# Binder designs against a DUF5659 domain-containing protein

The target is a DUF5659 domain-containing protein from the Patescibacteria group.

Target sequence: MKNEIQAHEGFYGTSDLALAAVISLSSPILIVDKRNPRRAEFYFRQDADLDRLVDEYWKGQLKVEPQQYFNQLRIVKARLYGEE

Starting minibinder: PRYRAIYNGREVVPRRVEVFRSGNRFAIIVTLPSGKRFSFLARRSPDGPSEPEVYVYEPGIRVIQRLKSASTFVARAVDLRTGDTLDLEIDLPQ

Predicted starting complex, target first:
């Protein structure tokens, strides 16, 4: 049994629910920070694929399947109702 | 980098301990052998003990902040549903 830490470079945080939903279609949510109840933050592992996706999102050029997106947005919002 | 995890008063070897770094901020995820997860956000202060950041990822879990050294994050998480506790001491990468 190794007492090993898996170290990763970078994580990306956003309070934009639409962006969080889009990222979560392909990457798991690492942490939901609800310390500010008006502005939850979602954190994801950062890598080149995420950087590309975020860039496309802000340029208004990202395409997603509408039913998958809508369902994923519901899941992201459900993560906000978890108890402290 | 080293860590020590104590679950319900007993030292435990987690299934996985993951540390994600962004600048002076760290996301720390501890997965116990049972699959139960505890998550922490930490920030390293350049001038003293790390500024405490508290995050609860799982429903009903609360993190009680503890004093940090300059290089070590120390925290206790309490699962309010069960009373289960995780004490974590972990050296954060530079």
């Amino acid at each position: 049994m190794k007492n090993e830490i898996q170290a990763h470079e970078g994580f990306y945080g956003t309070s934009d629910l639409a962006l969080a939903a889009v990222i979560s279609l392909s990457s798991p949510i690492l942490i939901v920070d609800k310390r500010n109840p008006r502005r939850a933050e979602f954190y994801f592992r950062q890598d080149a694929d995420l950087d590309r996706l975020v860039d496309e999102y802000w340029k208004g050029q990202l395409k997603v399947e509408p039913q998958q997106y809508f369902n994923q947005l519901r899941i992201v919002k459900a993560r906000l109702y978890g108890e402290e | 980098p080293r860590y020590r995890a104590i679950y319900n008063g007993r030292e435990v070897v987690p299934r996985r301990v993951e540390v994600f770094r962004s600048g002076n901020r760290f996301a720390i995820i501890v997965t116990l052998p049972s699959g139960k997860r505890f998550s922490f956000l930490a920030r390293r202060s350049p001038d003293g003990p790390s500024e405490p950041e508290v995050y609860v990822y799982e429903p009903g879990i609360r993190v009680i902040q503890r004093l940090k050294s300059a290089s070590t994050f120390v925290a206790r998480a309490v699962d309010l549903r069960t009373g289960d506790t995780l004490d974590l001491e972990i050296d954060l990468p530079q």

All structures and binding changes here come from a model's prediction of each variant's interface, not from measurement.

## Design 1: S22K, Y57A

Binder S22, on strand 2, rests against target F11. Binder Y57, in a loop, touches target L30, I31 and R79 and hydrogen bonds to R79.

Computed binding goes up, and this design becomes the parent for further substitutions. K22 keeps the F11 contact and adds a hydrogen bond to its backbone, while A57 trades the tyrosine's contacts for target D33. Lysine's longer reach may explain the gain, though the two substitutions cannot be separated.

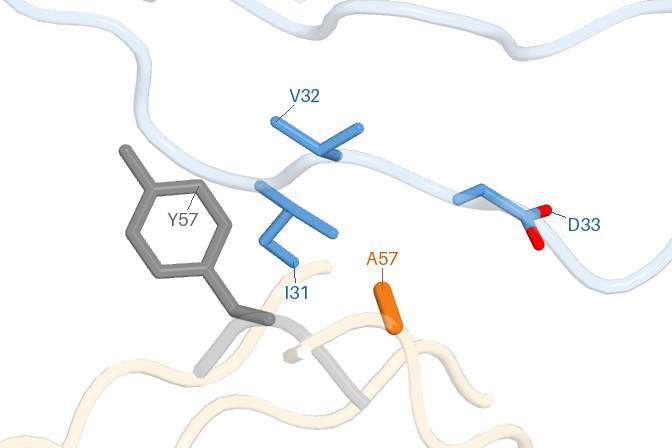
Y57A near target I31, V32 and D33, with the old binder laid onto the new pose; in close-ups the old side chain is gray, the new one orange and target residues blue. Throughout, dashed lines are the polar contacts of just the one model drawn; the text counts only contacts that most of the models share.

## Design 2: A27W

Binder A27, on strand 3, sets its methyl group against target F11.

The predicted loss is large, and the parent stays. The model cannot place this binder with confidence, so its contacts are unknown. A rigid indole is probably too bulky for the space beside F11.

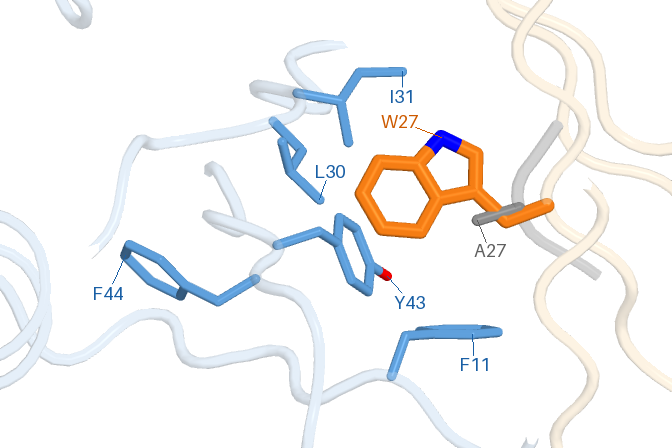
A27W with target F11, L30, I31 and Y43.

## Design 3: R21Q, K22A, R25N

Binder R21 pairs its backbone with target H8 and G10 and forms a salt bridge with E9. Binder K22 and R25 both touch target F11, hydrogen bonding to its backbone and to target Y43, respectively.

Computed binding goes down, so none is kept. The backbone pairing and F11 contacts survive, but the salt bridge and both side-chain hydrogen bonds disappear. Shorter, uncharged residues seem unable to replace these long basic ones, though the cost of each is unknown.

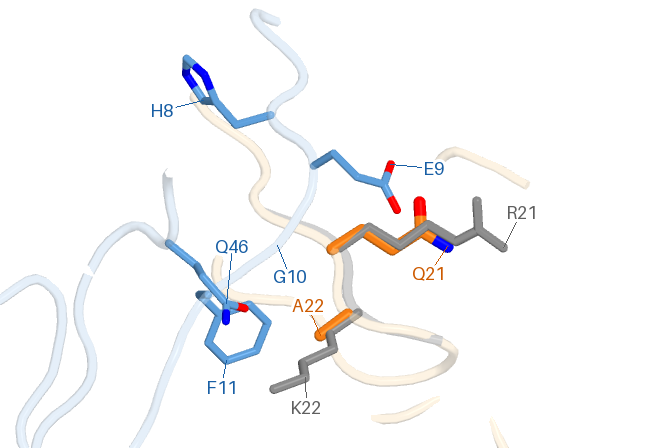
R21Q and K22A with target H8, E9, G10 and F11.

## Design 4: V56D

Binder V56, on strand 5, only grazes target R35.

Predicted binding is essentially unchanged, and the parent stands. D56 brushes target V32 and K34, and binder L41 picks up R35. The carboxylate forms no salt bridge with either basic residue, which may be why it adds nothing.

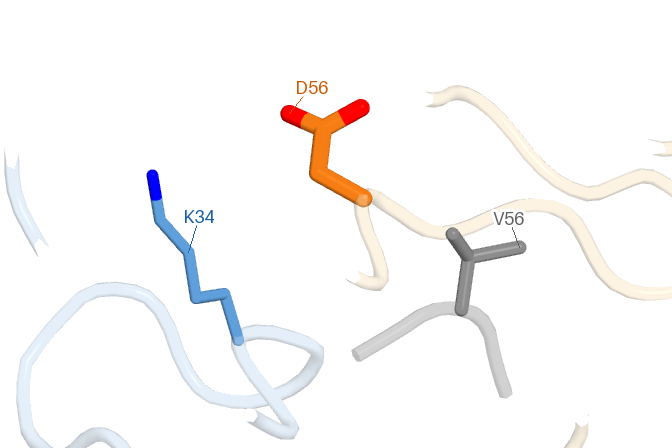
V56D beside target K34, with the old binder laid onto the new pose.

## Design 5: K22V, I90R

Binder K22 lies against target F11 and bonds to its backbone. Binder I90, on strand 8, makes a hydrophobic contact with target I5.

The pair brings a large predicted loss and is dropped. No reliable complex emerges. Valine has no side-chain hydrogen bond donor, and arginine brings charge to a nonpolar contact; either could be responsible.

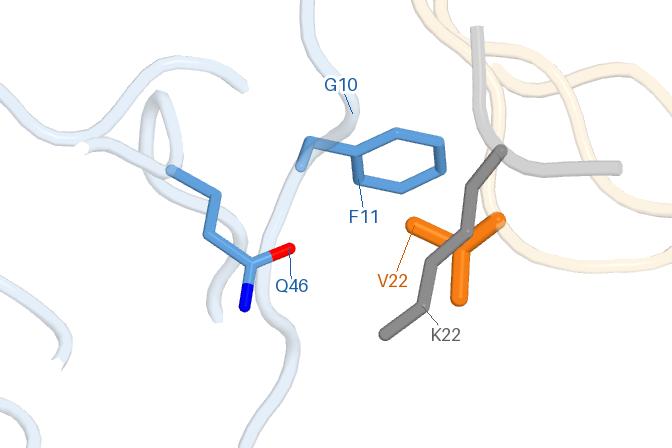
K22V with target G10, F11 and Q46.

## Design 6: A27I, E51A

Binder A27 touches only target F11, and loop residue E51 has no lasting contact with the target.

This is a predicted gain, and the design becomes the parent. I27 reaches target F11, L30, I31 and Y43, while A51 stays off the interface. Binder S39 gains a hydrogen bond to the target's L30 backbone, although binder F20 and L41 give up some packing. Isoleucine plausibly fills a hydrophobic hollow too large for alanine and too small for tryptophan, but an indirect effect of E51A remains possible.

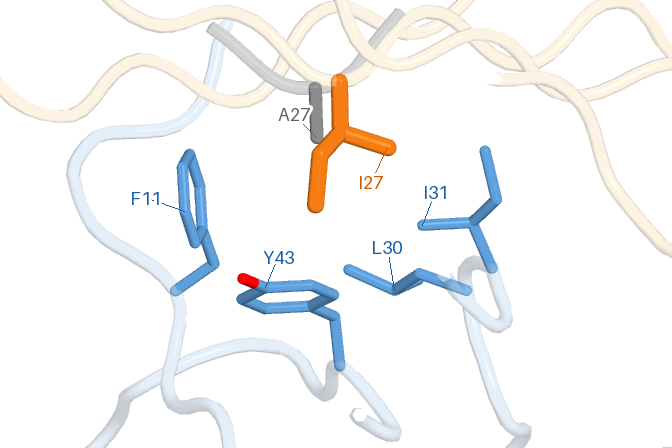
A27I with target F11, L30, I31 and Y43.

## Design 7: F26K, V54H, P59A

Binder F26 skims target F11, binder V54 touches target R35, and binder P59 sits against target V32, K34 and G82.

Computed binding holds about level, leaving the parent in place. K26 and H54 make no persistent contact, while A59 forms a backbone hydrogen bond with target R79. Binder L41, E53 and Y55 engage target R35 as binder V56 lets go. The exchanges may simply cancel.

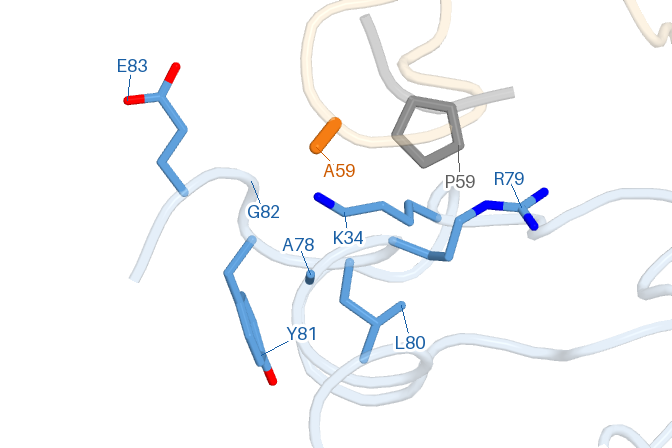
P59A with target K34, R79, L80 and G82.

## Design 8: P1A, I29Y, E58D

Binder P1 is in marginal contact with target N3. Binder I29, on strand 3, touches target L30, and loop residue E58 forms a salt bridge with target R79.

Computed binding rises, and all three are carried forward. A1 has no regular partner, while Y29 covers target P28 as well as L30. D58 keeps the salt bridge and adds a hydrogen bond to the target's V32 backbone. A broader ring and a shorter acid could each improve the fit; neither is tested alone.

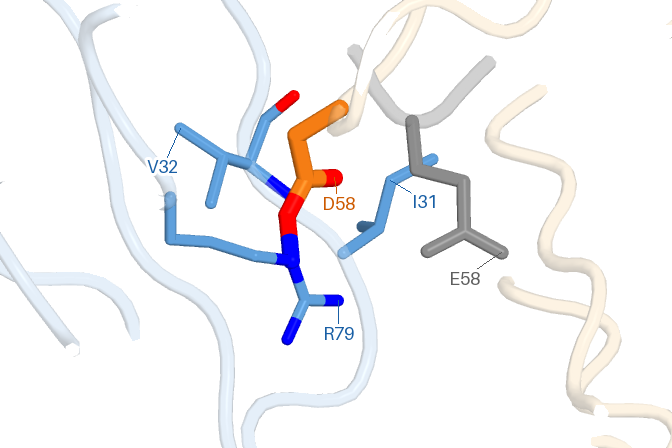
E58D with target I31, V32 and R79.

## Design 9: E18K, D58L

Binder E18, on strand 2, touches target Q6 and hydrogen bonds to H8. Binder D58 links target R79 and the V32 backbone.

A predicted loss follows, and the parent is retained. K18 disengages, L58 only brushes R79, and binder V17 and V19 lose their backbone bonds to target Q6. Removing both acids appears to loosen two separate parts of the interface.

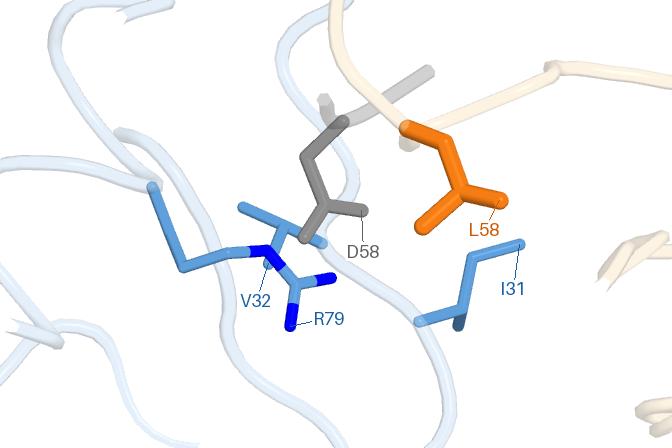
D58L with target I31, V32 and R79.

## Design 10: Y3R, R81E

Binder Y3, on strand 1, lies along target N3, E4 and I5. Binder R81, in a loop, has no consistent partner.

There is no appreciable change in computed binding, so neither is adopted. R3 still touches N3 and I5 and bonds to the N3 backbone; E81 stays unengaged. Arginine's long side chain apparently stands in for the ring at this edge.

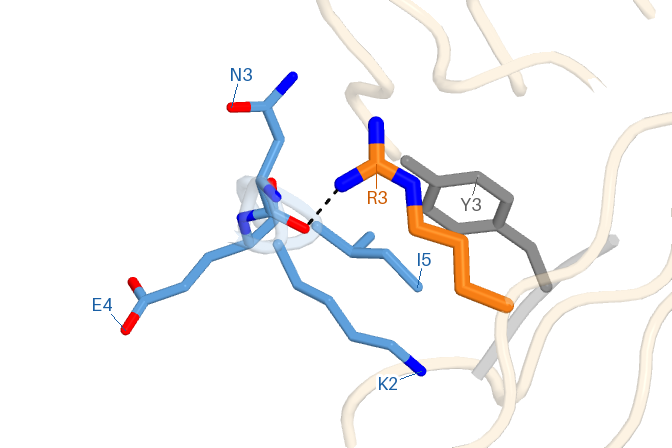
Y3R with target K2, N3, E4 and I5.

## Design 11: V17I, R25W, I27K

Binder V17 pairs its backbone with target Q6. Binder R25 touches target F11 and bonds to Y43, while binder I27 sits among target F11, L30, I31 and Y43.

Computed binding falls steeply, and the parent stays. The binder's placement becomes uncertain. Burying lysine's charge in the hydrophobic hollow is a likely cause, but the bulk of W25 or I17 may contribute.

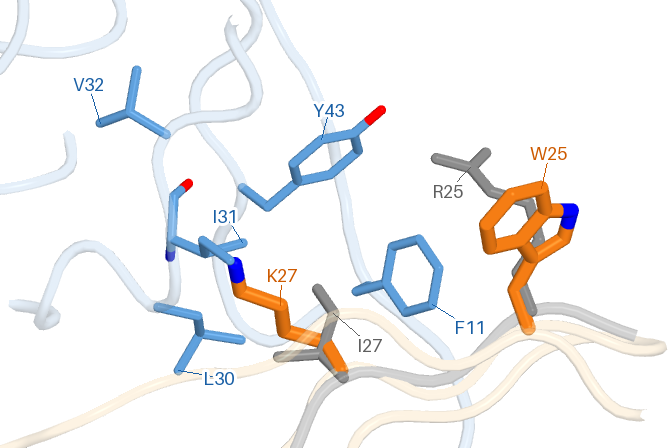
I27K and R25W near target F11, L30, I31 and Y43, with the variant laid onto the earlier design's pose.

## Design 12: V13K

Binder V13, in a loop, makes only glancing contact with target N3.

The single substitution gives a predicted gain and sets a new parent. K13 lies more fully against N3, probably because it reaches farther. Elsewhere, binder V56 meets target D33 and R35 and binder D58 meets I31, while the binder's R21 salt bridge to E9 and R25 bond to Y43 lapse. These small, scattered shifts only partly explain the gain.

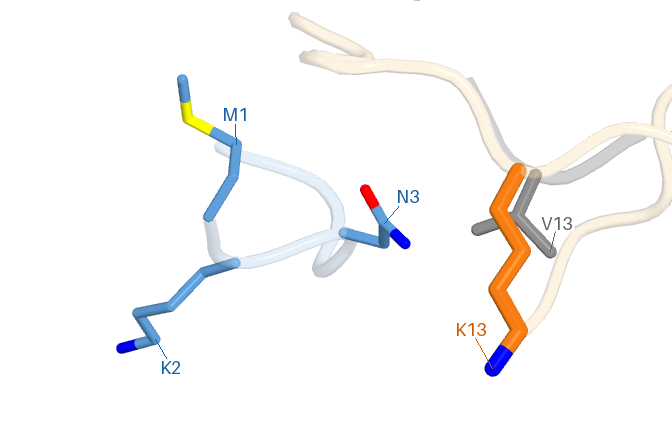
V13K with target M1, K2 and N3.

## Design 13: E18Q, R21H, A57S

Binder E18 contacts target Q6 and H8, binder R21 pairs with the target's H8 and G10 backbone, and binder A57 skirts target I31 and V32.

The prediction hardly moves, and the parent is kept. Q18 hydrogen bonds to Q6 instead of H8. H21 preserves the pairing, adds a bond to the H8 backbone and touches target E9. S57 stays marginal, and binder D58 loses its bond to V32. Positions 18 and 21 seem to accept other polar residues while the strand pairing holds.

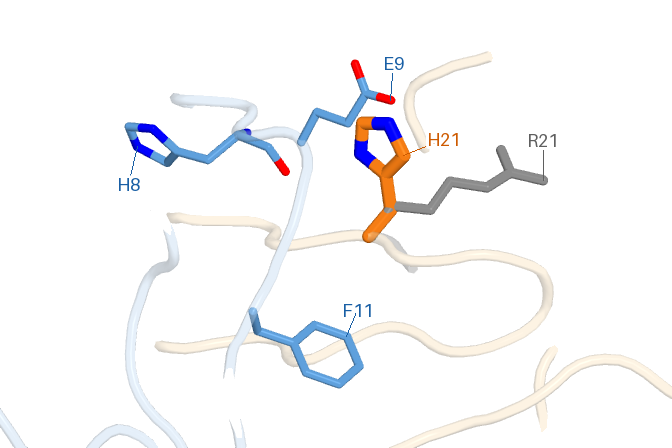
R21H with target H8, E9 and F11.

## Design 14: R25K, R81S

Binder R25 rests on target F11, and in this parent binder R81 touches target E83.

Computed binding drops, so both are discarded. K25 still meets F11, but S81 reaches nothing; binder L41 also loses target I31, and binder P59 loses L80. Arginine's flat guanidinium may suit the aromatic surface better than lysine's amine, or the lost E83 contact may matter, although R81E was tolerated in an earlier parent.

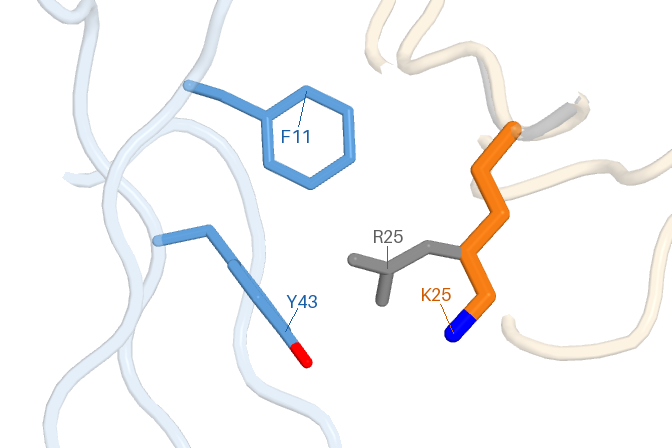
R25K with target F11 and Y43.

## Design 15: E18Q, R25W, D58Q

Binder E18 bonds to target H8, and binder R25 touches target F11. Binder D58 contacts target I31, the V32 backbone and R79.

The result is a large predicted loss, and the parent continues. No dependable binding arrangement is found. Since E18Q was tolerated in design 13, suspicion falls on tryptophan crowding F11 or on glutamine's inability to form the R79 salt bridge.

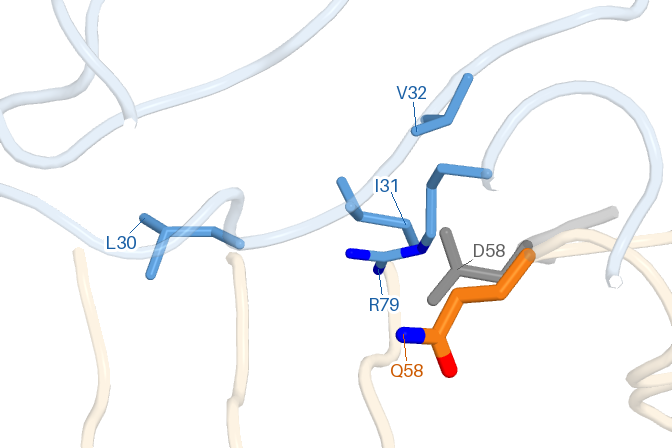
D58Q near target L30, I31, V32 and R79, with the variant laid onto the earlier design's pose.

## Design 16: P14K, F20L

Binder P14, in a loop, has no stable target contact. Binder F20, on strand 2, nestles among target H8, F11, L30 and R45.

Computed binding goes down sharply, and neither is kept. The binder shifts on the target: L20 misses L30, K14 grazes N3, and binder V17 and E18 lose their bonds to Q6 and H8. Leucine may be too small to anchor the strand, though removing proline could also alter the preceding loop.

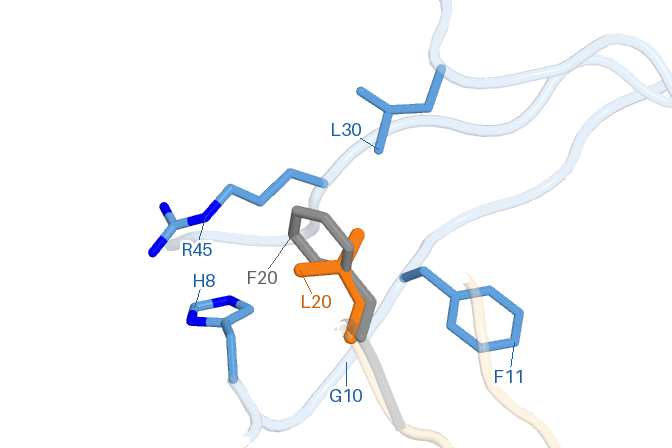
F20L with target H8, F11, L30 and R45.

## Design 17: K13R

Binder K13 lies against target N3.

Predicted binding stays about the same, so lysine remains. R13 touches target K2 instead. Either long basic side chain seems to serve beside the target's N-terminus.

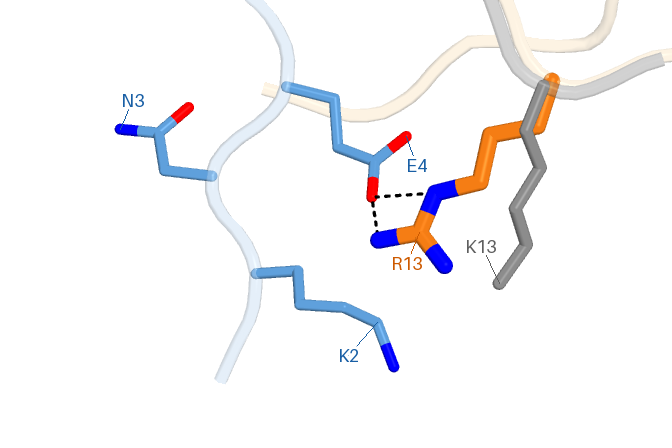
K13R with target K2, N3 and E4.

## Design 18: F20L, K22E

Binder F20 contacts target H8, F11, L30 and R45, while binder K22 touches F11 and bonds to its backbone.

The predicted loss is large, and the parent is unchanged. L20 keeps the same neighbours, but E22 loses the hydrogen bond, as expected for a carboxylate that cannot donate one. Binder E18 gains a salt bridge to target R45, while binder V56 and D58 shed contacts. Both F20L designs fare poorly, suggesting that the ring matters, but each includes another substitution.

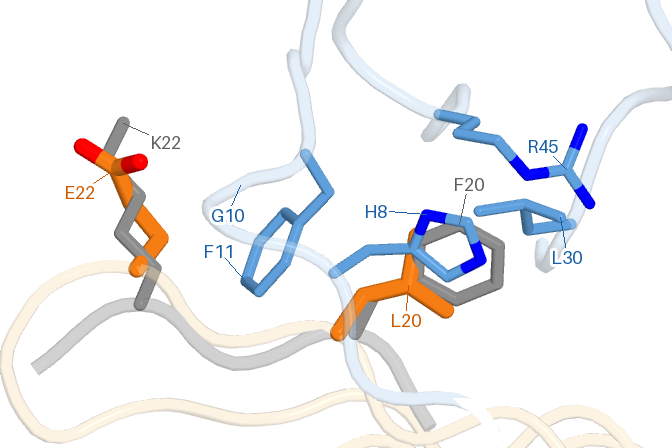
F20L and K22E with target H8, G10, F11, L30 and R45.

## Design 19: V19L, V56A

Binder V19 touches target I5 and pairs its backbone with Q6 and H8. Binder V56 contacts target D33 and R35.

Computed binding declines, and the pair is set aside. L19 keeps the pairing but loses I5, A56 only skims target K34, and binder D58 loses its bond to the V32 backbone. Valine's compact branching may fit I5 better. V56D was neutral earlier, but V56 then had little contact to lose.

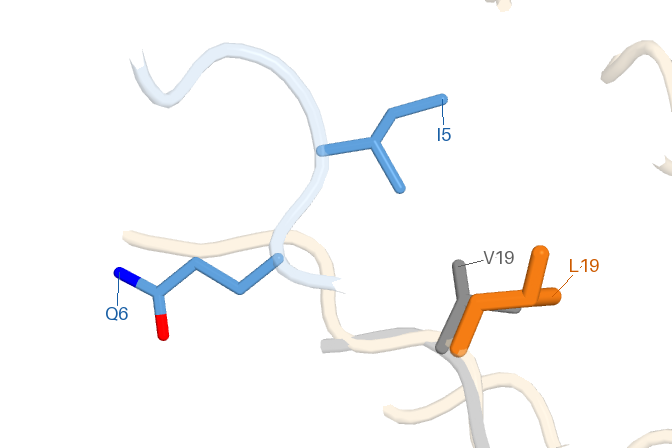
V19L with target I5 and Q6.

## The resulting binder

Design 12 is the best overall, with a confidently modelled interface and a large predicted gain over the start. It carries P1A, V13K, S22K, A27I, I29Y, E51A, Y57A and E58D.

Final sequence: ARYRAIYNGREVKPRRVEVFRKGNRFIIYVTLPSGKRFSFLARRSPDGPSAPEVYVADPGIRVIQRLKSASTFVARAVDLRTGDTLDLEIDLPQ

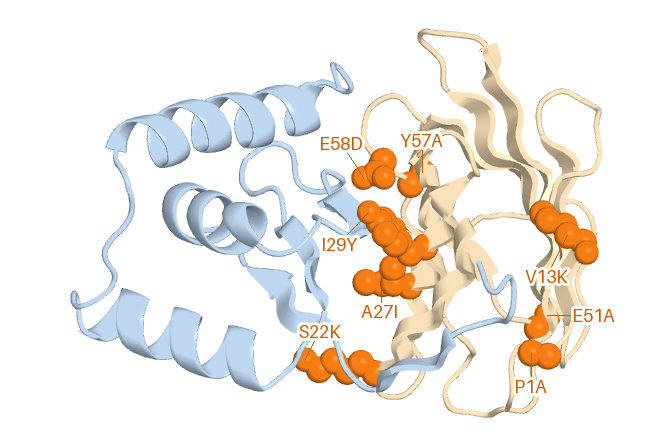
The whole final complex, with the target pale blue, the binder pale orange and side chains that differ from the start as orange spheres.

## What the target wants

The predictions favor a binder strand that pairs through V17, V19 and R21 with the backbone of target Q6, H8 and G10, with binder V19 and I90 giving nonpolar cover to target I5. Beside it, the target's hydrophobic patch of F11, L30, I31 and Y43 suits an aromatic ring at binder position 20 and a medium aliphatic residue at 27, with Y29 extending toward target P28.

Around that core, the favored binder residues are lysine at 22 to bond to the target's F11 backbone, arginine at 25, aspartate at 58 to link target R79 and V32, and a long basic residue at 13. Binder positions 3, 21 and 59 appear more forgiving.

The predictions argue against tryptophan at 27 most directly. They also disfavor charge at 27, leucine at 20, arginine at 90, replacing K22 or R25, and neutralizing D58, although these lessons rest on combined substitutions.